The target is a bacterial Imm33 domain-containing immunity protein, or possibly one domain of it.

Target sequence: MINNSDFGGFIVSNNILEGKPIRYTFRDQSSIPQLNGWNLLSIEDDEEYLSDAANFKILGADSIYEIAPVMLEIFEAPYGTDLCWLYEEGVHVGFYDLIEERETTIEEILSSAK

Starting antibody Fv: VH: QVQLQESGPGLVKPSETLSLTCTVSGFLYDFYLDHWVRQAPGKGLEWLGVIDSDETTKYNTPFTSRLTISVDTSKNQFSLKLSSVTAADTAVYYCARLGFLYQIHWGQGTLVTVSS VL: EIVLTQSPDFQSVTPKEKVTITCRASQSVEYSLHWYQQKPDQSPKLLIKHIRRLQSGIPSRFSGSGSGTDFTLTINSLEAEDAATYYCQQDDGGRLTFGQGTKLEIK

Predicted complex (target, then binder):
């Protein structure tokens, strides 16, 4: 349930909801007004998995806060943002910018020009 | 699997109303956009209009006076009515549903010929 | 109203060559620009969404790029099956605009 309309809905892989780690996060411009454009994918989401919308859920900010609070920190990042999650010892430690092809920081993510 | 199928008359007389229905099956989500797009023989794609799952419509400007798009949720259908047709309205008409993840599903298209 | 203008209108190409199709918007387009392939007597098929995101099942020889008003579809090594008409398409809150199309044929 989306409990804060200012954020809208995030698209989240069922694999993530079942406990698999988040690997990719990107923001697409959506024509569906309930969606904020953010997508969260697991490394286990192969091309066949991605082709079936039944494998995904739309989550609000409260649910995102419970599983991926950093998404609220980068929420205002521009459309086209494309990030890989970096882990050390199973703990999220940072992001790799797939467009600029380098490690990045939250400050840089929020200030990126399109 | 999601499938869309256009249905309606293939021949319409000038000045009458072109009426088509798109039947959707296999789609499980509450958020989507339903489009009508047409393509005159040998020509490009022309967007006609859209209706969202909340029944809000937007129409391409040249068609605003002649076009009505509507839904029948109980039958999982959406429909096109284009009034006062001429030969210029002869085209293949496509329905399409856009879901989240920008997954778009197209019907196979149906040719409508406007002729006396 | 945004107008999308593709170039070229038509191109006859040899297999294995690189093909570039451009799409120019009459005003700046944000991120919602997409590319379609259409073969004769078939429905359009989405190839690339949001400028550069390749659809599932589309070969990696296809790529998209661009920003602002200038966008490009590239076929890195053309295959015979790629003979088709290609459209760019812009989506503005559900309002769609299509380019006029680019027809590719095999020499």
């Amino acid at each position: 349930m989306i409990n804060n309309s200012d954020f809208g809905g995030f698209i989240v892989s069922n694999n993530i909801l079942e406990g698999k780690p988040i690997r990719y996060t990107f923001r697409d411009q959506s024509s569906i007004p309930q969606l904020n454009g953010w997508n969260l994918l697991s490394i286990e989401d192969d091309e066949e998995y991605l082709s079936d919308a039944a494998n995904f859920k739309i989550l609000g900010a409260d649910s995102i806060y419970e599983i991926a609070p950093v998404m609220l920190e980068i929420f205002e990042a521009p459309y086209g943002t494309d990030l890989c999650w970096l882990y050390e010892e199973g703990v999220h430690v940072g992001f790799y910018d797939l467009i600029e092809e380098r490690e990045t920081t939250i400050e840089e993510i929020l200030s990126s020009a399109k | 699997q999601v499938q869309l199928q256009e249905s309606g008359p293939g021949l319409v007389k000038p000045s009458e109303t072109l009426s088509l229905t798109c039947t959707v099956s296999g789609f499980l989500y509450d958020f989507y956009l339903d489009h009508w797009v047409r393509q005159a023989p040998g020509k490009g794609l022309e967007w006609l209009g859209v209706i969202d799952s909340d029944e809000t419509t937007k129409y391409n400007t040249p068609f605003t006076s002649r076009l009505t798009i509507s839904v029948d949720t109980s039958k999982n259908q959406f429909s096109l009515k284009l009034s006062s047709v001429t030969a210029a309205d002869t085209a293949v008409y496509y329905c399409a549903r856009l879901g989240f993840l920008y997954q778009i599903h197209w019907g196979q298209g149906t040719l409508v010929t406007v002729s006396s | 109203e945004i107008v999308l203008t593709q170039s070229p209108d038509f191109q006859s190409v040899t297999p294995k060559e690189k093909v570039t199709i451009t799409c120019r918007a009459s005003q700046s387009v944000e991120y919602s620009l997409h590319w379609y392939q259409q073969k004769p007597d078939q429905s359009p098929k989405l190839l690339i969404k949001h400028i550069r995101r390749l659809q599932s099942g589309i070969p990696s020889r296809f790529s998209g790029s661009g920003s602002g008003t200038d966008f490009t579809l590239t076929i890195n090594s053309l295959e015979a099956e790629d003979a088709a008409t290609y459209y760019c398409q812009q989506d503005d809150g559900g309002r769609l605009t299509f380019g006029q199309g680019t027809k590719l044929e095999i020499k």

The site spans a hydrophobic patch on the target's strands (Ile11, Phe56, Ile58), a polar stretch (Asp28, Gln29, Ser31) and a second acid, Asp82. Binder residues carry HC or LC for heavy or light chain, and unprefixed residues are the target's. Numbering is sequential along each chain. All structures and binding outcomes here are computed, not measured. Each step is compared with the running best, and its replacements carry forward only where stated.

Problem: Is HC Y32W positive, negative or null for affinity?

Solution: Null, most likely, by prediction. HC Tyr32 only grazes Ile32, and tryptophan finds no lasting contact, so little seems at stake.

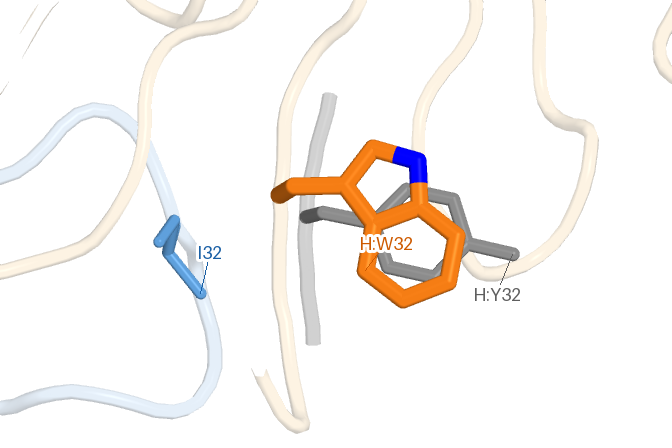
HC Y32W beside Ile32, with the old side chain gray, the new one orange and the target blue. Here and below, any dashes link polar atoms that lie close in one sampled model; only those that persist from model to model count as bonds in the text.

Problem: Is HC F100L tolerated without loss of affinity?

Solution: Yes, and predicted affinity even improves. In CDR-H3, phenylalanine rests against Ile11, Ala53 and Phe56, whereas leucine meets Ile11 and Ile58. A branched aliphatic chain may fit these isoleucines better than a flat ring. The LC Gly57 backbone also gains a hydrogen bond to Glu47. The replacement is kept.

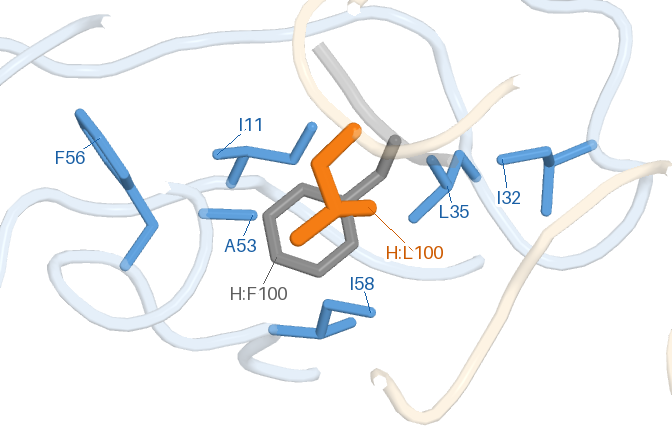
HC F100L among Ile11, Ala53, Phe56 and Ile58.

Problem: Does LC D91L favour binding or disfavour it?

Solution: It strongly disfavours predicted binding. LC Asp91 in CDR-L3 hydrogen-bonds to Ser31, which a leucine side chain cannot do. That loss is a plausible cause, though the variant cannot be placed reliably on the target.

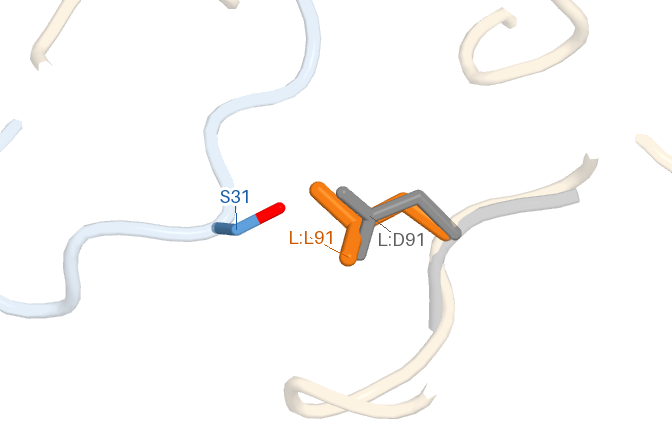
LC D91L near Ser31, overlaid on the earlier design's pose.

Problem: How do LC Y31K and LC H50K together change binding?

Solution: They severely erode modelled binding. LC Tyr31 lies against Asp28, Tyr79 and Gly80, LC His50 touches Asp28, and both form hydrogen bonds with Gln29. Lysines might seem suited to an acidic neighbour, but flexible chains may not reproduce the rings' fit. No dependable pose emerges to separate their effects.

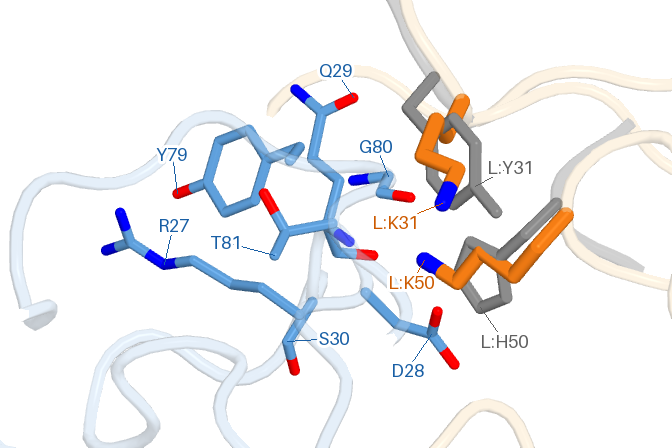
LC Y31K and LC H50K near Asp28, Gln29 and Tyr79, overlaid on the earlier pose.

Problem: Does HC L33Y make this a weaker binder?

Solution: Yes, a far weaker one is predicted. HC Leu33 in CDR-H1 sits against Ser31. Tyrosine may be too bulky beside this target loop, although the variant's placement is too uncertain to tell.

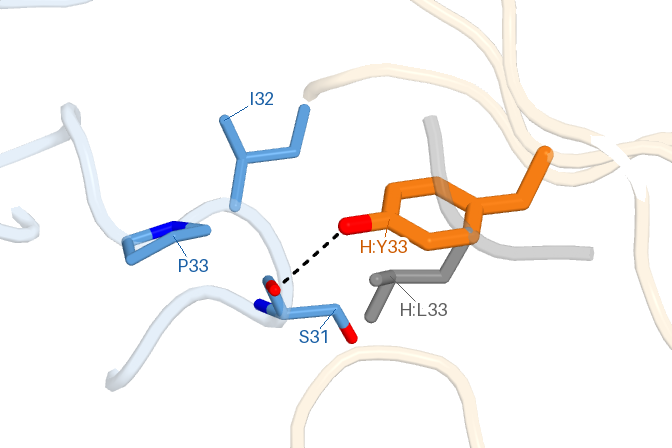
HC L33Y beside Ser31, Ile32 and Pro33.

Problem: Is LC G94E deleterious to binding?

Solution: Yes, it is expected to be deleterious. Glycine just brushes Ser31, while glutamate reaches Pro33. HC Gln103 gains a hydrogen bond to the Ala53 backbone, but HC Phe31 loses Ile32. Proline offers no partner for a negative charge, which may make the new contact costly.

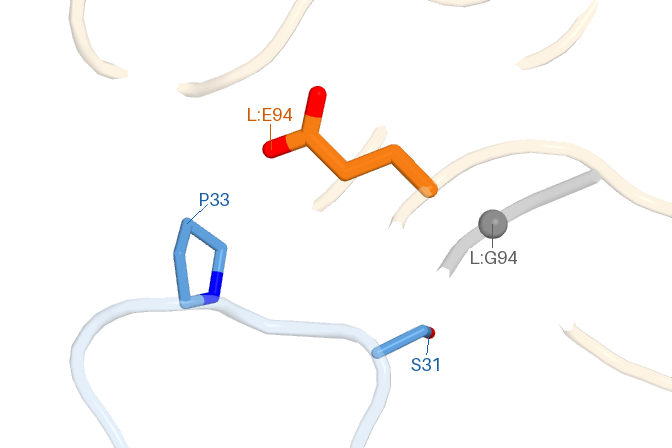
LC G94E beside Ser31 and Pro33.

Problem: Would you rate LC Y31R positive, negative or null for affinity?

Solution: Probably null, as computed. Arginine keeps the backbone hydrogen bond to Gln29 but gives up tyrosine's packing with Asp28, Tyr79 and Gly80, and LC Ser32 stops packing against Gln29. The ring therefore seems dispensable in this part of CDR-L1.

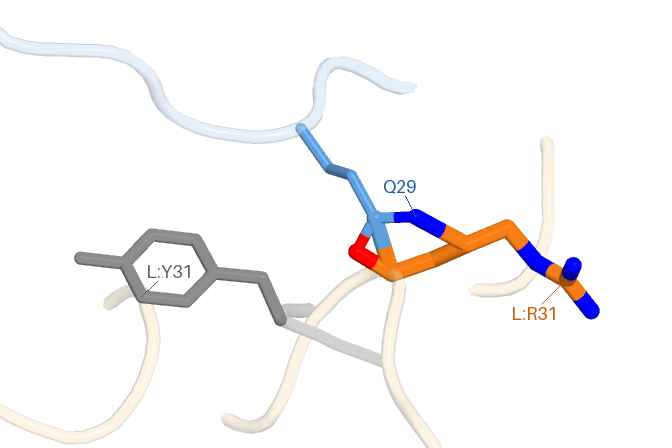
LC Y31R near Gln29, with the old binder overlaid on the new pose.

Problem: Can the binder take HC F31V without losing affinity?

Solution: Yes, and modelled affinity rises. Phenylalanine touches Ile32, Gln34 and Ile58, and valine retains Gln34 and Ile58. A compact hydrophobic group may sit more comfortably here, but the contacts alone do not explain the gain. HC Val31 joins HC Leu100 in the running best.

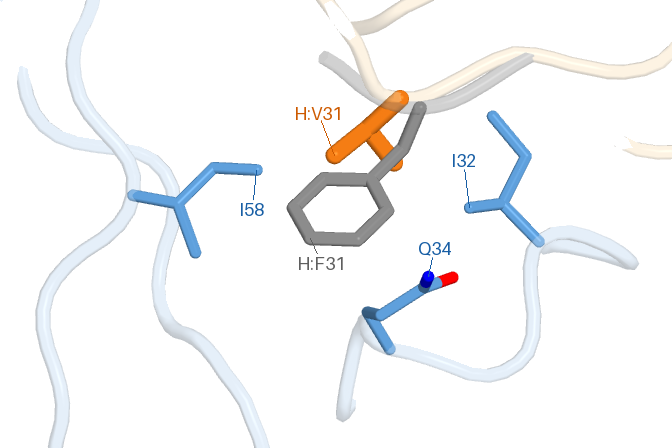
HC F31V among Ile32, Gln34 and Ile58.

Problem: Does HC L100R with LC S32L favour binding or disfavour it?

Solution: The pair is predicted to disfavour it. HC Arg100 keeps Ile11 and Ile58, trades Leu35 for Ala53 and hydrogen-bonds to the Phe56 backbone. LC Leu32 spreads over Gln29, Ser30 and Ser31 but loses serine's backbone hydrogen bond to Gln29. HC Phe27 and HC Asp54 also gain contacts. A charge among isoleucines, or the lost bond, may outweigh these additions.

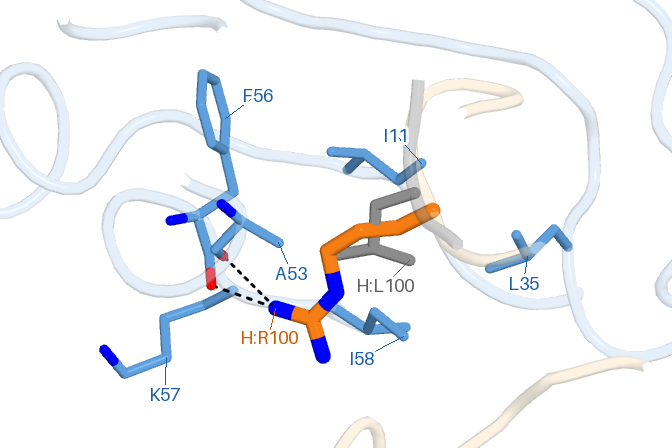
HC L100R among Ile11, Leu35, Ala53, Phe56 and Ile58.

Problem: What do HC V31Y and LC G94Q together do to binding?

Solution: They erode predicted binding. Tyrosine meets Gln34 and Ile58 as valine does. Glutamine skims Ser31, like glycine, and also Pro33, while LC Ser56 gains a hydrogen bond to the Glu47 backbone. These contacts leave the decline unexplained, though added bulk at either position could matter.

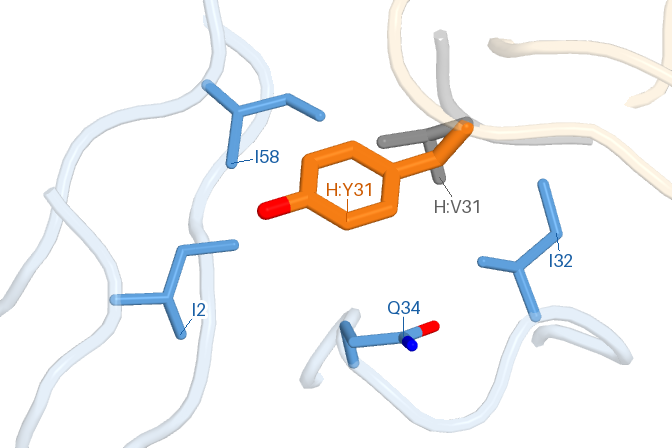
HC V31Y near Ile32, Gln34 and Ile58.

Problem: Would HC Y29H with LC Y31N make this a weaker binder?

Solution: Not weaker; far stronger, in the prediction. HC His29 exchanges tyrosine's Ile58 contact for Ala53 and a hydrogen bond to the Phe56 backbone. LC Tyr31 bonds to Gln29 through its own backbone; LC Asn31 instead bonds to Asp28 and the Gln29 backbone, keeping Tyr79 but releasing Gly80.

Around them, LC Glu30 settles against Gln29 and Tyr79, and HC Gln103 against Ser51, while Gln29 loses its bond to LC Ser32 and its packing with LC His50. Smaller polar side chains plausibly suit the target's exposed hydrogen-bonding groups, but neither replacement can be credited alone. Both carry forward.

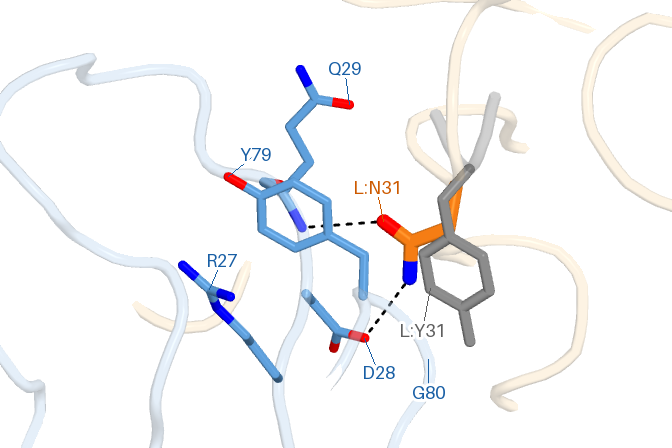
LC Y31N among Asp28, Gln29, Tyr79 and Gly80.

Problem: Is LC N31H with LC H50R deleterious to binding?

Solution: Yes, severely so in the calculation. LC Asn31 and LC His50 each hydrogen-bond to Asp28 and the Gln29 backbone. Larger side chains may disrupt that geometry, although the variant yields no trustworthy structure to confirm it.

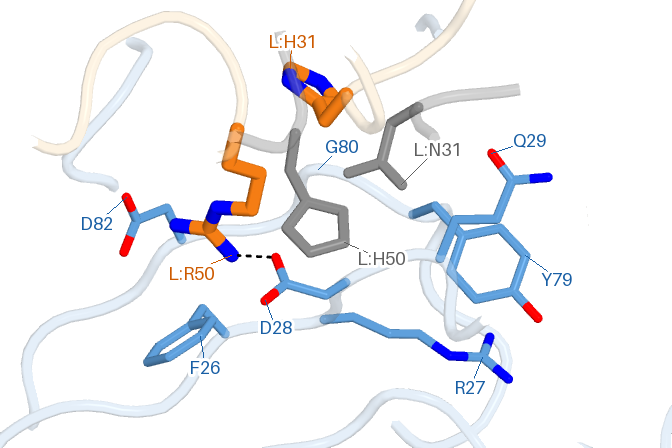
LC N31H and LC H50R near Asp28, Gln29, Tyr79 and Asp82.

Problem: Does LC R53Y rate as positive, negative or null for affinity?

Solution: Negative, by prediction. This CDR-L2 arginine lies against Phe26 and Asp28 and forms salt bridges with Asp28 and Asp82. Tyrosine offers only a hydrogen bond to Asp82. The lost charge pairing probably outweighs a new bond from HC Gln103 to the Ala53 backbone.

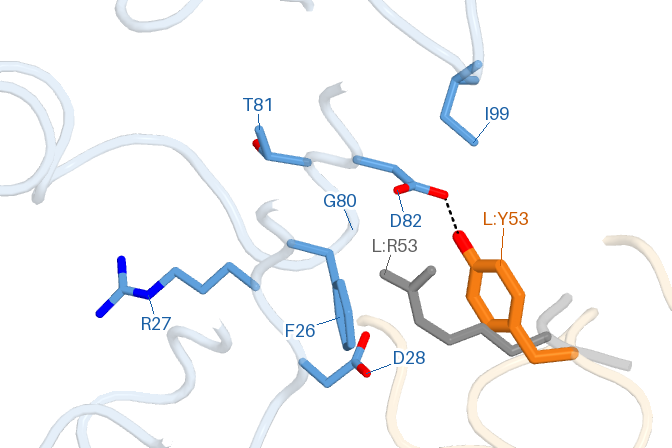
LC R53Y near Phe26, Asp28 and Asp82.

Problem: Is LC G93Q tolerated without loss of affinity?

Solution: Yes, with computed affinity about unchanged. Glycine and glutamine both make only glancing contact with Ser31, so the added side chain seems to contribute little.

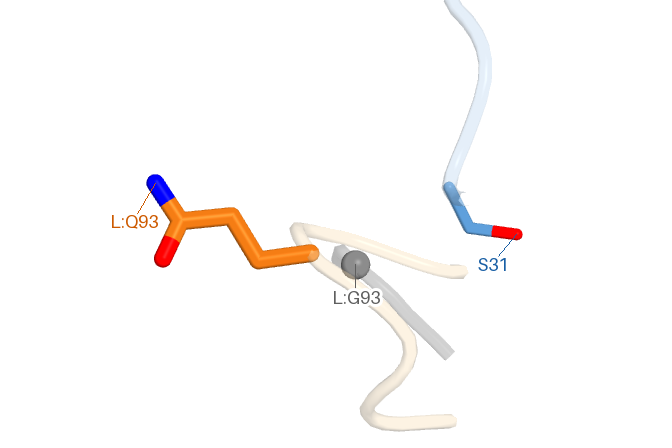
LC G93Q beside Ser31.

Problem: Does HC Q103S favour binding or disfavour it?

Solution: Neither, the prediction suggests. Glutamine leans on Ser51 in a target helix, while the shorter serine scarcely reaches Ser51 and Ala53. That packing appears to count for little.

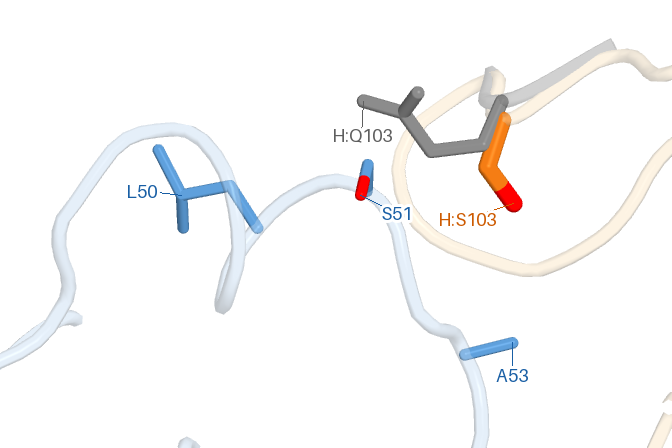
HC Q103S near Leu50, Ser51 and Ala53.

Problem: How does LC N31Y with LC R53I change binding?

Solution: It sharply erodes expected binding. LC Tyr31 covers Asp28, Gln29, Tyr79 and Gly80 and bonds to Gln29 through its backbone, but lacks asparagine's bond to Asp28. LC Ile53 loses the salt bridges and Phe26, hardly reaching Asp28. LC Glu30 and LC Ser32 regain bonds to Gln29, but these apparently cannot offset taking polar partners from both aspartates.

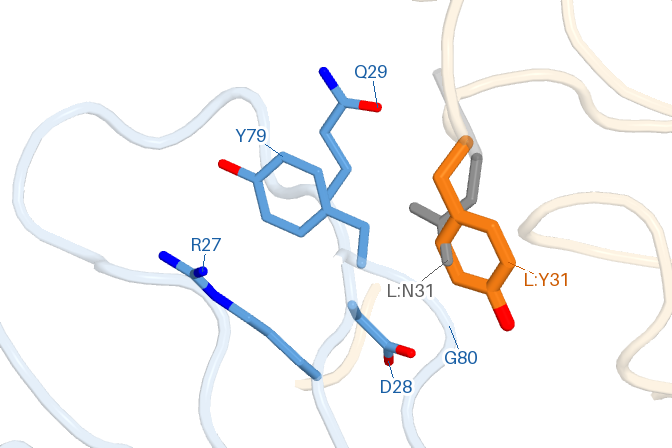
LC N31Y among Asp28, Gln29, Tyr79 and Gly80.

Problem: Does LC R52S make this a weaker binder?

Solution: Not weaker, just about equivalent as modelled. Arginine only brushes Ile99, and serine has no persistent contact. Unlike LC Arg53, this arginine pairs with no target acid, which may be why it can be spared.

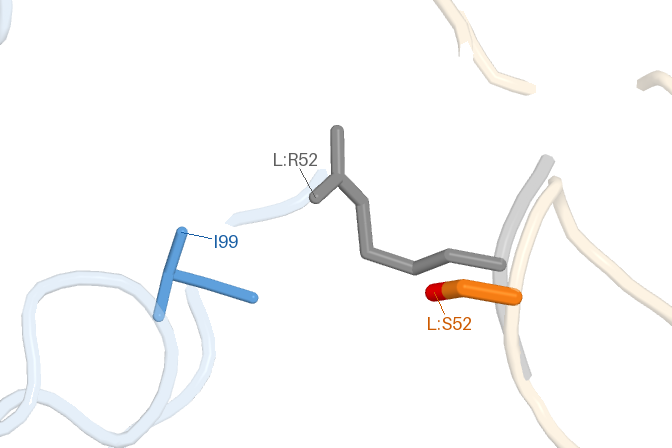
LC R52S beside Ile99.

Problem: Is HC L33I with LC N31R deleterious to binding?

Solution: Yes, the pair is predicted to be deleterious. HC Ile33 keeps leucine's contacts with Ser31 and Ile32. LC Arg31 touches Tyr79 and Gly80 and bonds to Gln29 through its backbone, but loses the Asp28 bond, while LC Glu30 and LC Ser32 trade packing for bonds to Gln29. The light chain change looks the likelier cause, though it is not isolated.

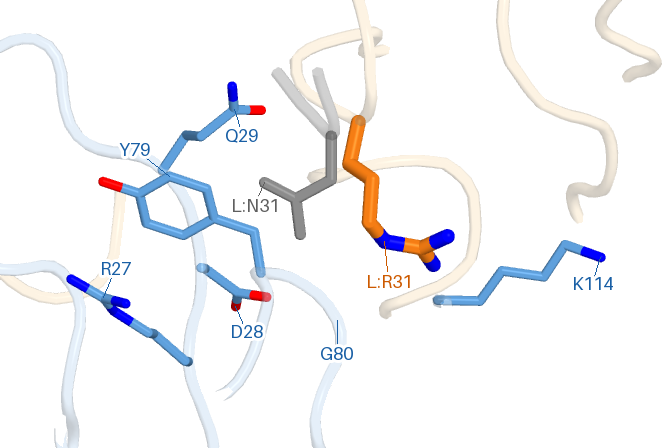
LC N31R near Asp28, Gln29, Tyr79 and Gly80.

The best design of the series carries HC Y29H, HC F31V, HC F100L and LC Y31N. It is predicted to bind far better than the start, with a confidently modelled interface.

Its sequence: VH: QVQLQESGPGLVKPSETLSLTCTVSGFLHDVYLDHWVRQAPGKGLEWLGVIDSDETTKYNTPFTSRLTISVDTSKNQFSLKLSSVTAADTAVYYCARLGLLYQIHWGQGTLVTVSS VL: EIVLTQSPDFQSVTPKEKVTITCRASQSVENSLHWYQQKPDQSPKLLIKHIRRLQSGIPSRFSGSGSGTDFTLTINSLEAEDAATYYCQQDDGGRLTFGQGTKLEIK

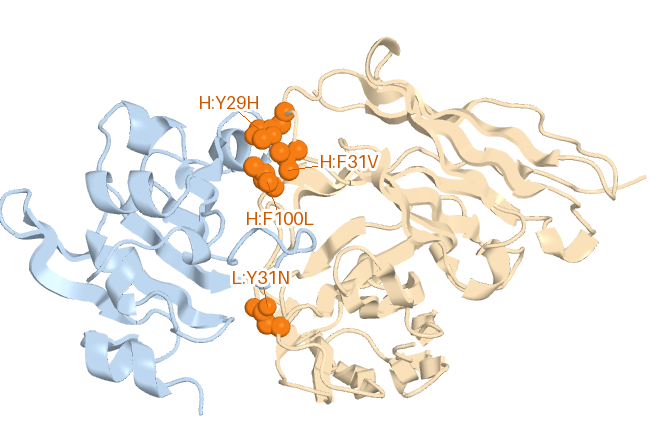
The final complex, with the target pale blue, the binder pale orange and side chains that differ from the start as orange spheres.

On the target's hydrophobic patch, the predictions favour modest aliphatic side chains: HC Leu100 and HC Val31 in preference to phenylalanines, alongside the unvaried HC Leu101. At its edge, the best design offers HC His29 to the Phe56 backbone, a choice assessed only together with LC Asn31.

On the polar side, they favour compact hydrogen-bonding groups, LC Asn31 and LC His50, for Asp28 and the Gln29 backbone, and the positive charge of LC Arg53 for Asp28 and Asp82. Ser31 is served by a hydrogen bond from LC Asp91 and packing from HC Leu33.

HC positions 32 and 103 and LC positions 52 and 93 accept the replacements tried. The predictions argue against leucine at LC 91, tyrosine at HC 33, glutamate at LC 94 and removing the charge at LC 53. Less certainly, since the evidence comes from paired replacements, they also discourage long, positively charged side chains at LC 50 and HC 100.